Interviewer: The target is a thiol:disulfide interchange protein from Pseudomonadota, with the sequence: MIKQLYKFGGLALLLSLLSLPASAQPSRFVAGTHYTELPQAVRTNDASKVEVLEVFWYGCGHCFRFQPIVDAWAEDLPDYVDYQRFPAIWNDLMAVHAQAFYTAENLGVVDKVHAPIFDAINVQRNRLQNERQLATLFAQHGVSEEDFSTAFNSFQVKTQVNQAQRKMQDYQIRSTPNVIVNGKYLIATNEAVQTQEQMLEVVDFLVAREQAAL

The starting minibinder is: DKPVSFEEALRLFLEEFAKELKKAPKLNDVKGQSIGLVLPFDDGIWFFAMYDRDDDKFSLEIKRRDR

Modelled complex:
């Protein structure tokens, strides 16, 4: 009789100790410290996925150094991640570079010219500041000058550049590189996020949280 | 809400850009980034500012976009 009573009492005490909350830990990353929450969510391209938007400028040396880091991160993305690139536009030169990006995207040659454009500007010190300089680079990568000129000067590319200029405000883009998760969160380097690898750690945290909320 | 004049909008824009510059890591810290700001204003006018840390170049652009 007595052995059975403290067997049950001992088990109930151990179960109550196991039921103590272990979840009273602060979040690993905090809004206003590690990422910024946008005042209004920006509509994503595919609402069934978590959008990860890499914000870049070809003339940005930190964006250039980010390329091998973000490319490695992007190799094994889950099917529920929609990885996209966004060319930042603060001035006329950046608008020309954004025009080149959308030209490459519309011609299906981003994979061929993206790294070469970064290399030309950041290593070779060729600013690629006009159509002629860009056409020469694209020709080296299998795009005829006629096909390049037609796409570069198209209404479709002009519209994409104009939309990107308007979206700069919606995303509150104030630095490059940065990453925008699901049109809601902006991640850039700061005192709490000191490396580009740490930026992607914050991105992974937010992607997981957004995926769970789908 | 008070209308914001062109002069006041430009002053506030430049103050905000200065705040962004102060957030950037110190020059000897390679973890910094290109810093920029864009602001639409009345009648299709846009303010653009940038600091390119690699070239040590500031730019400011005030531009009317096509309607």
């Amino acid at each position: 009789m007595i052995k059975q009573l403290y067997k049950f009492g001992g088990l109930a005490l151990l179960l109550s100790l196991l039921s103590l909350p272990a979840s009273a830990q602060p979040s690993r990353f905090v809004a206003g410290t590690h990422y910024t929450e946008l005042p209004q969510a920006v509509r994503t391209n595919d609402a069934s996925k978590v959008e990860v938007l890499e914000v870049f400028w070809y003339g940005c040396g930190h964006c250039f150094r980010f390329q091998p880091i973000v490319d490695a991160w992007a190799e094994d993305l889950p099917d529920y991640v929609d990885y996209q690139r966004f060319p930042a536009i603060w001035n006329d030169l950046m608008a020309v570079h954004a025009q080149a990006f959308y030209t490459a995207e519309n011609l299906g040659v981003v994979d061929k010219v993206h790294a070469p454009i970064f290399d030309a500007i950041n290593v070779q010190r060729n600013r690629l500041q006009n159509e002629r300089q860009l056409a020469t680079l694209f020709a080296q990568h299998g795009v005829s000058e006629e096909d390049f000129s037609t796409a570069f000067n198209s209404f479709q590319v002009k519209t994409q550049v104009n939309q990107a200029q308007r979206k700069m405000q919606d995303y509150q883009i104030r630095s490059t590189p940065n990453v925008i998760v699901n049109g809601k969160y902006l991640i850039a380097t700061n005192e709490a996020v000191q490396t580009q690898e740490q930026m992607l750690e914050v991105v992974d945290f937010l992607v997981a949280r957004e995926q769970a909320a789908l | 809400d008070k209308p914001v004049s062109f002069e006041e909008a430009l002053r506030l824009f430049l103050e905000e850009f200065a705040k962004e510059l102060k957030k950037a890591p110190k020059l000897n810290d390679v973890k910094g980034q290109s810093i920029g700001l864009v602001l639409p204003f009345d009648d299709g006018i846009w303010f653009f500012a940038m600091y390119d840390r690699d070239d040590d170049k500031f730019s400011l652009e005030i531009k009317r976009r096509d309607r």

Designer: Nothing here is measured in a lab; every structure and every effect comes from computational prediction.

Interviewer: What does K57E do to the binder?

Designer: The modelled interface improves. The starting design has no reliable placement on the target, but this variant does, with E57 on the third strand forming a salt bridge to the target's R127. Reversing the charge probably turns repulsion into attraction. K57E becomes the reference, the design on which further substitutions are made and judged.

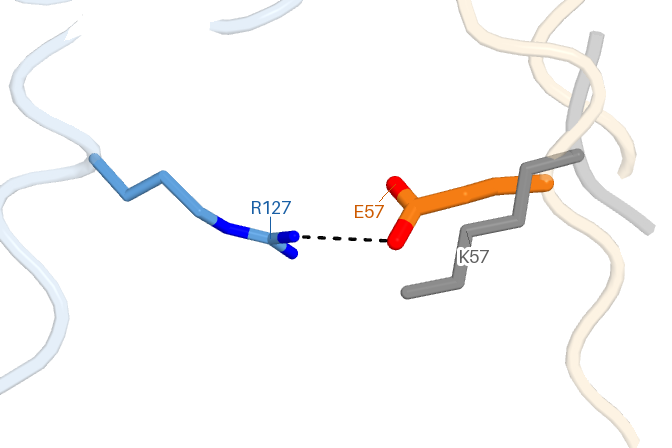
K57E beside the target's R127, with the old side chain gray, the new one orange and target residues blue. Each close-up shows one of several predicted models, with close polar atoms joined by dashes; a bond that most other predictions lack is treated as absent in the text.

Interviewer: How about D29Q/M50Y?

Designer: Computed binding goes down sharply. In the reference, loop residue D29 makes a backbone hydrogen bond to the target's H62, while M50, on the second strand, nestles against the target's W57, W90 and M94. The variant has no dependable pose. A rigid tyrosine may fit that hydrophobic patch less well than flexible methionine, though either substitution could be responsible.

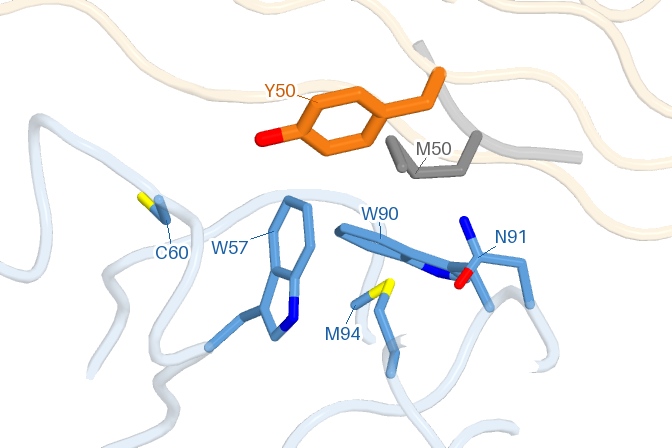
M50Y with the target's W57, C60, W90, N91 and M94.

Interviewer: And L27M/G36Y?

Designer: That variant is predicted to bind worse, and its placement becomes uncertain. The binder's L27, in a loop, rests against the target's Q194, and G36 on the first strand pairs its backbone with that of the target's R174. A ring in place of glycine could keep the backbones apart, but its effect can't be separated from that of L27M.

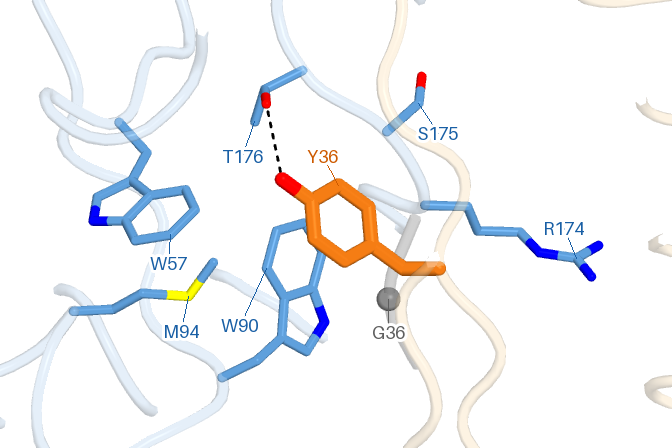
G36Y among the target's W57, W90, M94, R174, S175 and T176.

Interviewer: What happens with V38T?

Designer: Predicted affinity decreases. V38, on the binder's first strand, lies against the target's M168, and with threonine no clear binding mode emerges. The shapes are similar, so trading a methyl for a hydroxyl may cost hydrophobic contact in this setting. The reference keeps its valine.

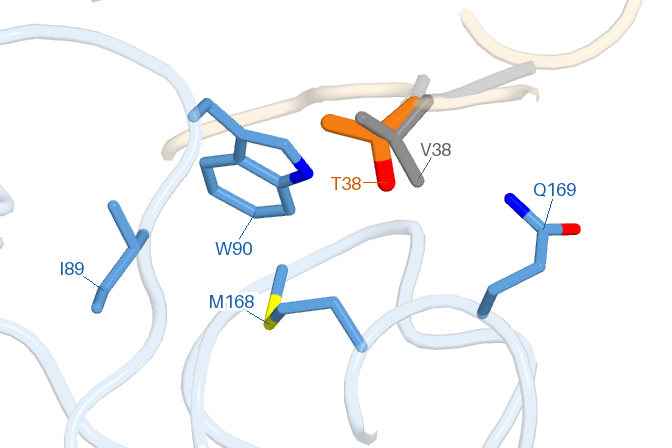
V38T near the target's I89, W90, M168 and Q169.

Interviewer: What about G36E/R65F?

Designer: The modelled interface deteriorates greatly, leaving no trustworthy pose. Beforehand, the binder's G36 bonds to the backbone of the target's R174, and its loop residue R65 leans on the target's R166. Glutamate may crowd the backbone pairing, although the phenylalanine could contribute too.

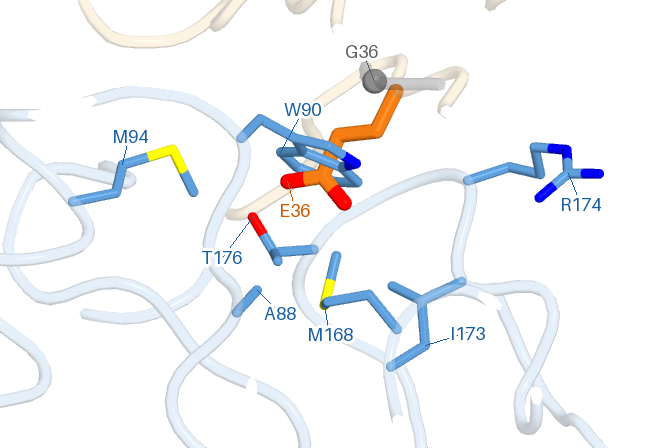
G36E laid onto the reference pose, with target residues including W90, M168, I173 and R174.

Interviewer: How does S34G fare?

Designer: It is predicted to weaken binding severely. S34, in the loop before the binder's first strand, shares a backbone-to-backbone hydrogen bond with the target's T176. Glycine could make the same bond, yet the variant can't be placed reliably, so the contact alone doesn't explain the loss. Added flexibility may unsettle the loop.

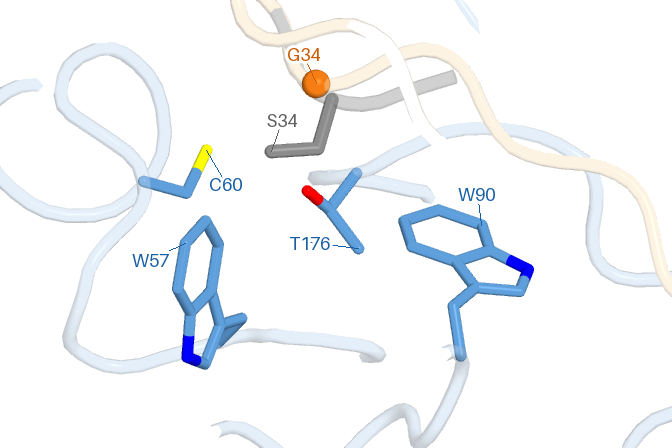
S34G with the target's W57, C60, W90 and T176.

Interviewer: What comes of I35Y/L37V?

Designer: Computed binding goes down, and the pose is no longer well defined. These first-strand residues flank the binder's G36: I35 only grazes the target's W90, R174 and S175, while L37 sits against R174. Valine might lack the reach, or tyrosine might be too bulky at 35. The reference still carries only K57E.

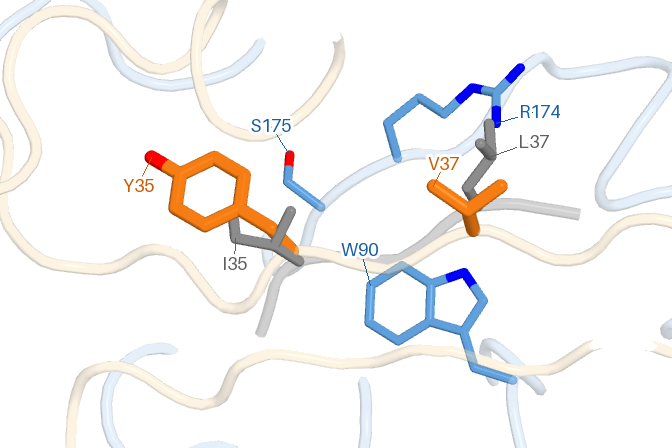
I35Y/L37V beside the target's W90, R174 and S175.

Interviewer: And R65L in the binder?

Designer: Predicted affinity increases substantially. The old arginine lies against the target's R166, whereas leucine contacts both Q165 and R166 and adds a backbone hydrogen bond to R166. Elsewhere, the binder's W46 gains contact with that same arginine, and its E61 with the target's D92. Leucine plausibly preserves packing while removing a positive charge from beside another. K57E/R65L is now the reference.

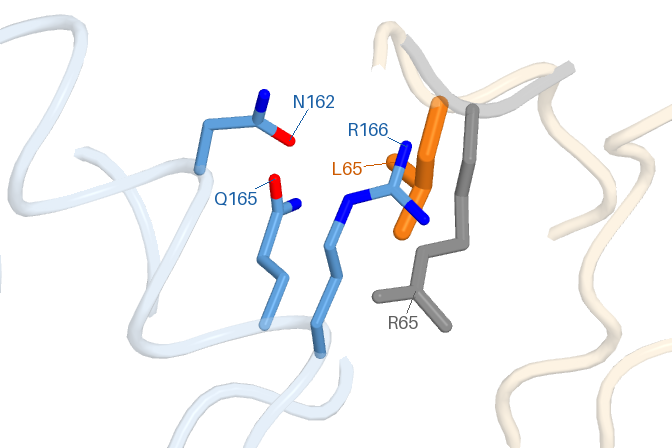
R65L with the target's N162, Q165 and R166.

Interviewer: What does K31T/L37Y do?

Designer: It is predicted to bind better. The binder's loop residue K31 makes backbone hydrogen bonds to H62 and R65, both on the target. T31 keeps the H62 bond and also hydrogen bonds to that arginine. Y37, like the leucine before it, rests on the target's R174. Removing a lysine near an arginine could help, as could offering R174 an aromatic face, but neither is isolated. Both join the reference.

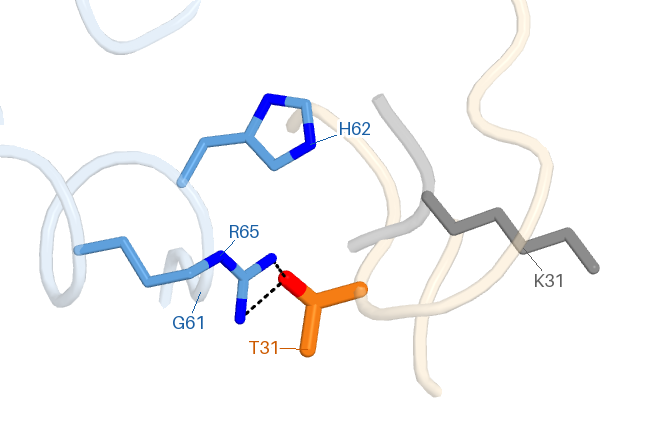
K31T with the target's G61, H62 and R65, the old binder laid onto the new pose.

Interviewer: What is the effect of D52E?

Designer: Computed binding goes down steeply. D52, on the binder's second strand, fits against the target's W57, and the glutamate variant finds no convincing placement. The charge is unchanged, which suggests there is little room for an extra methylene.

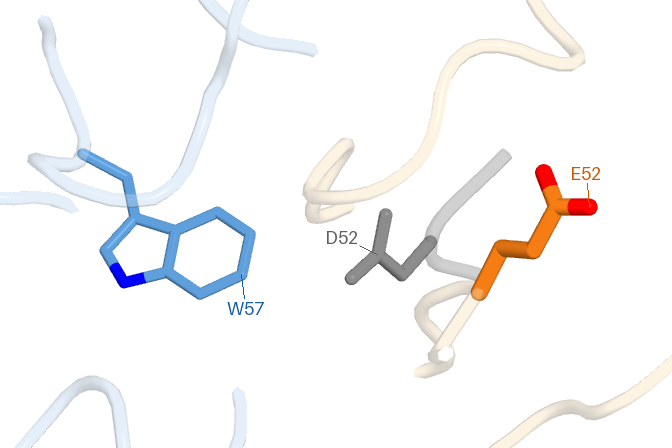
D52E laid onto the reference pose beside the target's W57.

Interviewer: And T31D?

Designer: That is predicted to bind far worse. The binder's T31 hydrogen bonds to the target's H62 and R65, and with aspartate the pose becomes unreliable. One might expect an acid to suit the nearby arginine, so these contacts don't readily explain the result.

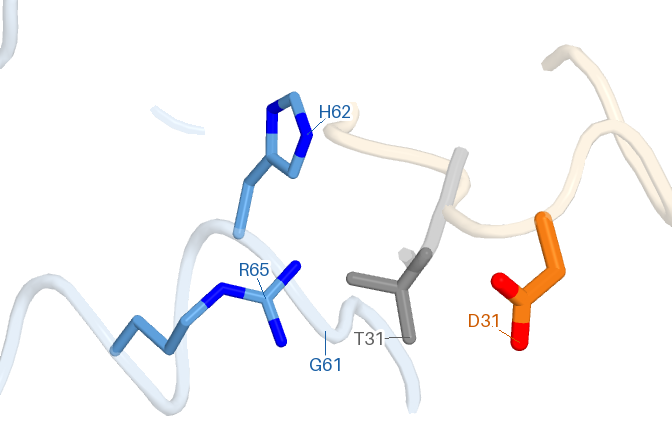
T31D laid onto the reference pose with the target's G61, H62 and R65.

Interviewer: How does T31F/Q33L turn out?

Designer: The modelled interface deteriorates, and the binder shifts. Position 31 trades its hydrogen bonds for contact with the target's S175, while loop position 33 moves from the target's H62 to R174. The binder's L27 picks up the target's H62, T189 and N190, but its S34 and G36 lose their backbone pairing, and its Y37 leaves R174. The new contacts apparently don't make up for those losses.

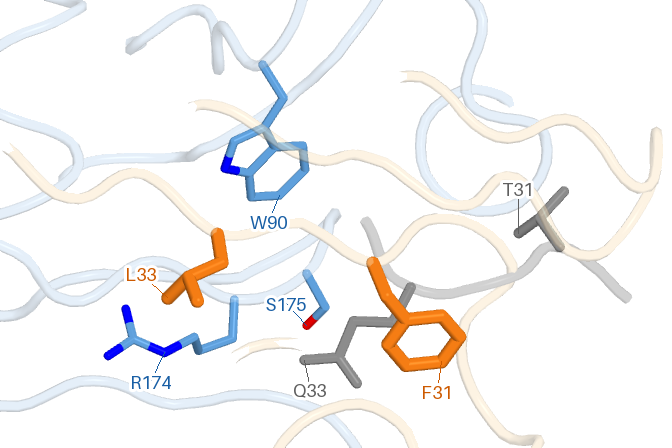
T31F/Q33L with the target's W90, R174 and S175, the old binder laid onto the new pose.

Interviewer: What about G36I?

Designer: Predicted affinity decreases dramatically, with no credible pose remaining. This variant isolates the binder's G36, whose backbone bonds to the target's R174. A lack of room for a side chain would explain it, and would also fit the variants carrying tyrosine or glutamate there.

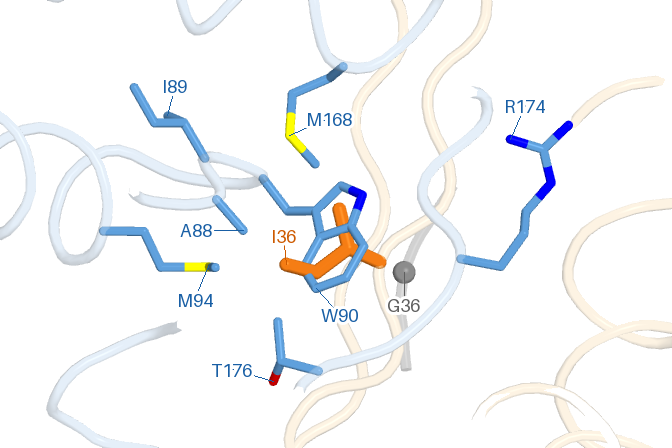
G36I laid onto the reference pose, with target residues including W90, M94, M168 and R174.

Interviewer: And T31Y/G36M?

Designer: The pair is predicted to weaken binding greatly, and the binder has no settled position. It alters both T31, which bonds to the target's H62 and R65, and the glycine paired with the target's R174. Even flexible methionine may be too large at 36, though the tyrosine may share the blame. The reference remains K31T/L37Y/K57E/R65L.

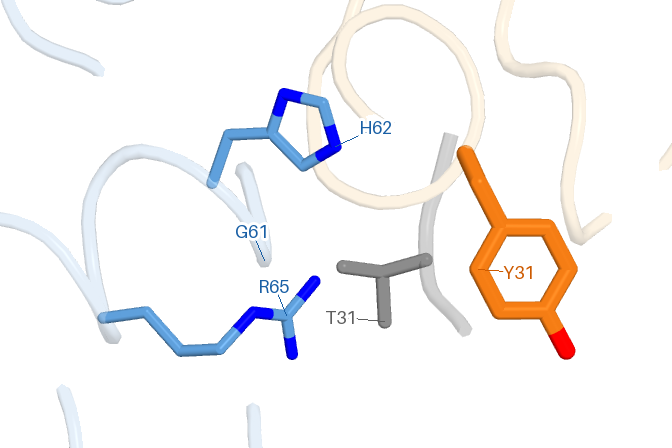
T31Y laid onto the reference pose with the target's G61, H62 and R65.

Interviewer: What happens with V38T/D55R?

Designer: Computed binding goes up, and both substitutions are kept. T38 retains valine's contacts with the target's M168 and Q169 and adds a hydrogen bond to its W90. Loop position 55 gives up a salt bridge with the target's R125 for a hydrogen bond to the backbone of its G59, despite sitting near the like charge of its R127. The binder's D54 also gains a bond to the target's G61 backbone. V38T alone was unfavorable in an earlier reference, so the difference may come from D55R or from the substitutions adopted in between.

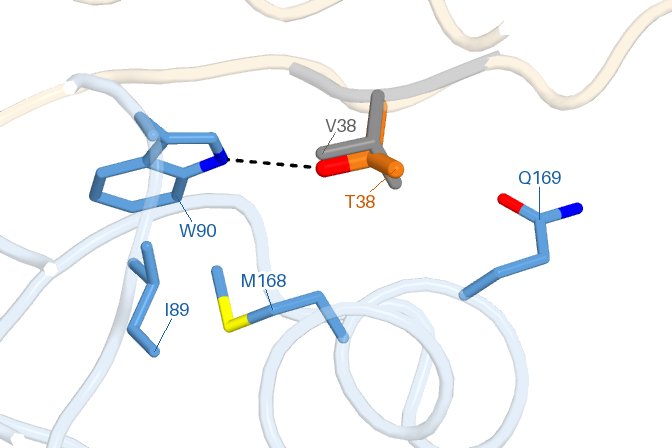
V38T with the target's I89, W90, M168 and Q169.

Interviewer: Which design is best overall?

Designer: K31T/L37Y/V38T/D55R/K57E/R65L, which is predicted to bind far better than the start and has a confidently modelled interface. Its sequence is: DKPVSFEEALRLFLEEFAKELKKAPKLNDVTGQSIGYTLPFDDGIWFFAMYDRDRDEFSLEIKRLDR

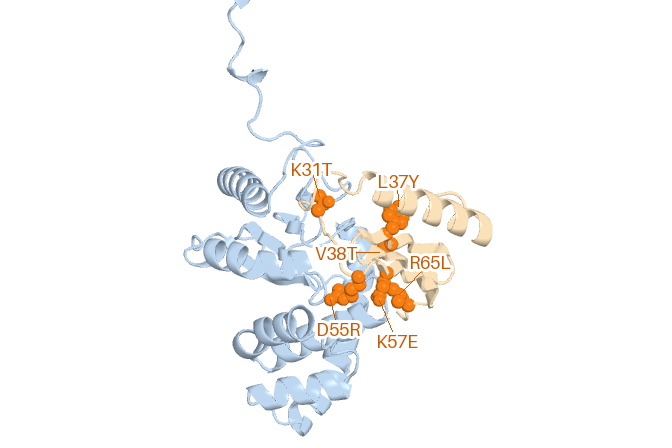
The whole final complex, with the target pale blue, the binder pale orange and side chains that differ from the start as orange spheres.

Interviewer: So what does this target want from a binder?

Designer: The predictions favor close backbone pairing with the target's R174 and T176, supplied by glycine at binder position 36 and serine at 34. Alongside that pairing, the binder's Y37 lies against R174, and its E20 forms a salt bridge with the same arginine.

They also favor keeping the target's W57, W90 and M94 covered. The binder does this with aromatic F48, flexible M50 and short D52, while its small T38 touches the target's M168 and hydrogen bonds to W90, a substitution favored only in combination.

Around the target's arginines, the preferred binder residues are an acid at 57 facing R127 and an uncharged, hydrophobic leucine at 65 against R166. Threonine is favored over aspartate at binder position 31, although its earlier hydrogen bonds are not evident in the final model.

What the predictions discourage most clearly is a bulky side chain at 36, glycine at 34, a longer acid at 52 and aspartate at 31. Aromatic residues at 31 or 50 also look unfavorable, but that evidence comes only from paired substitutions.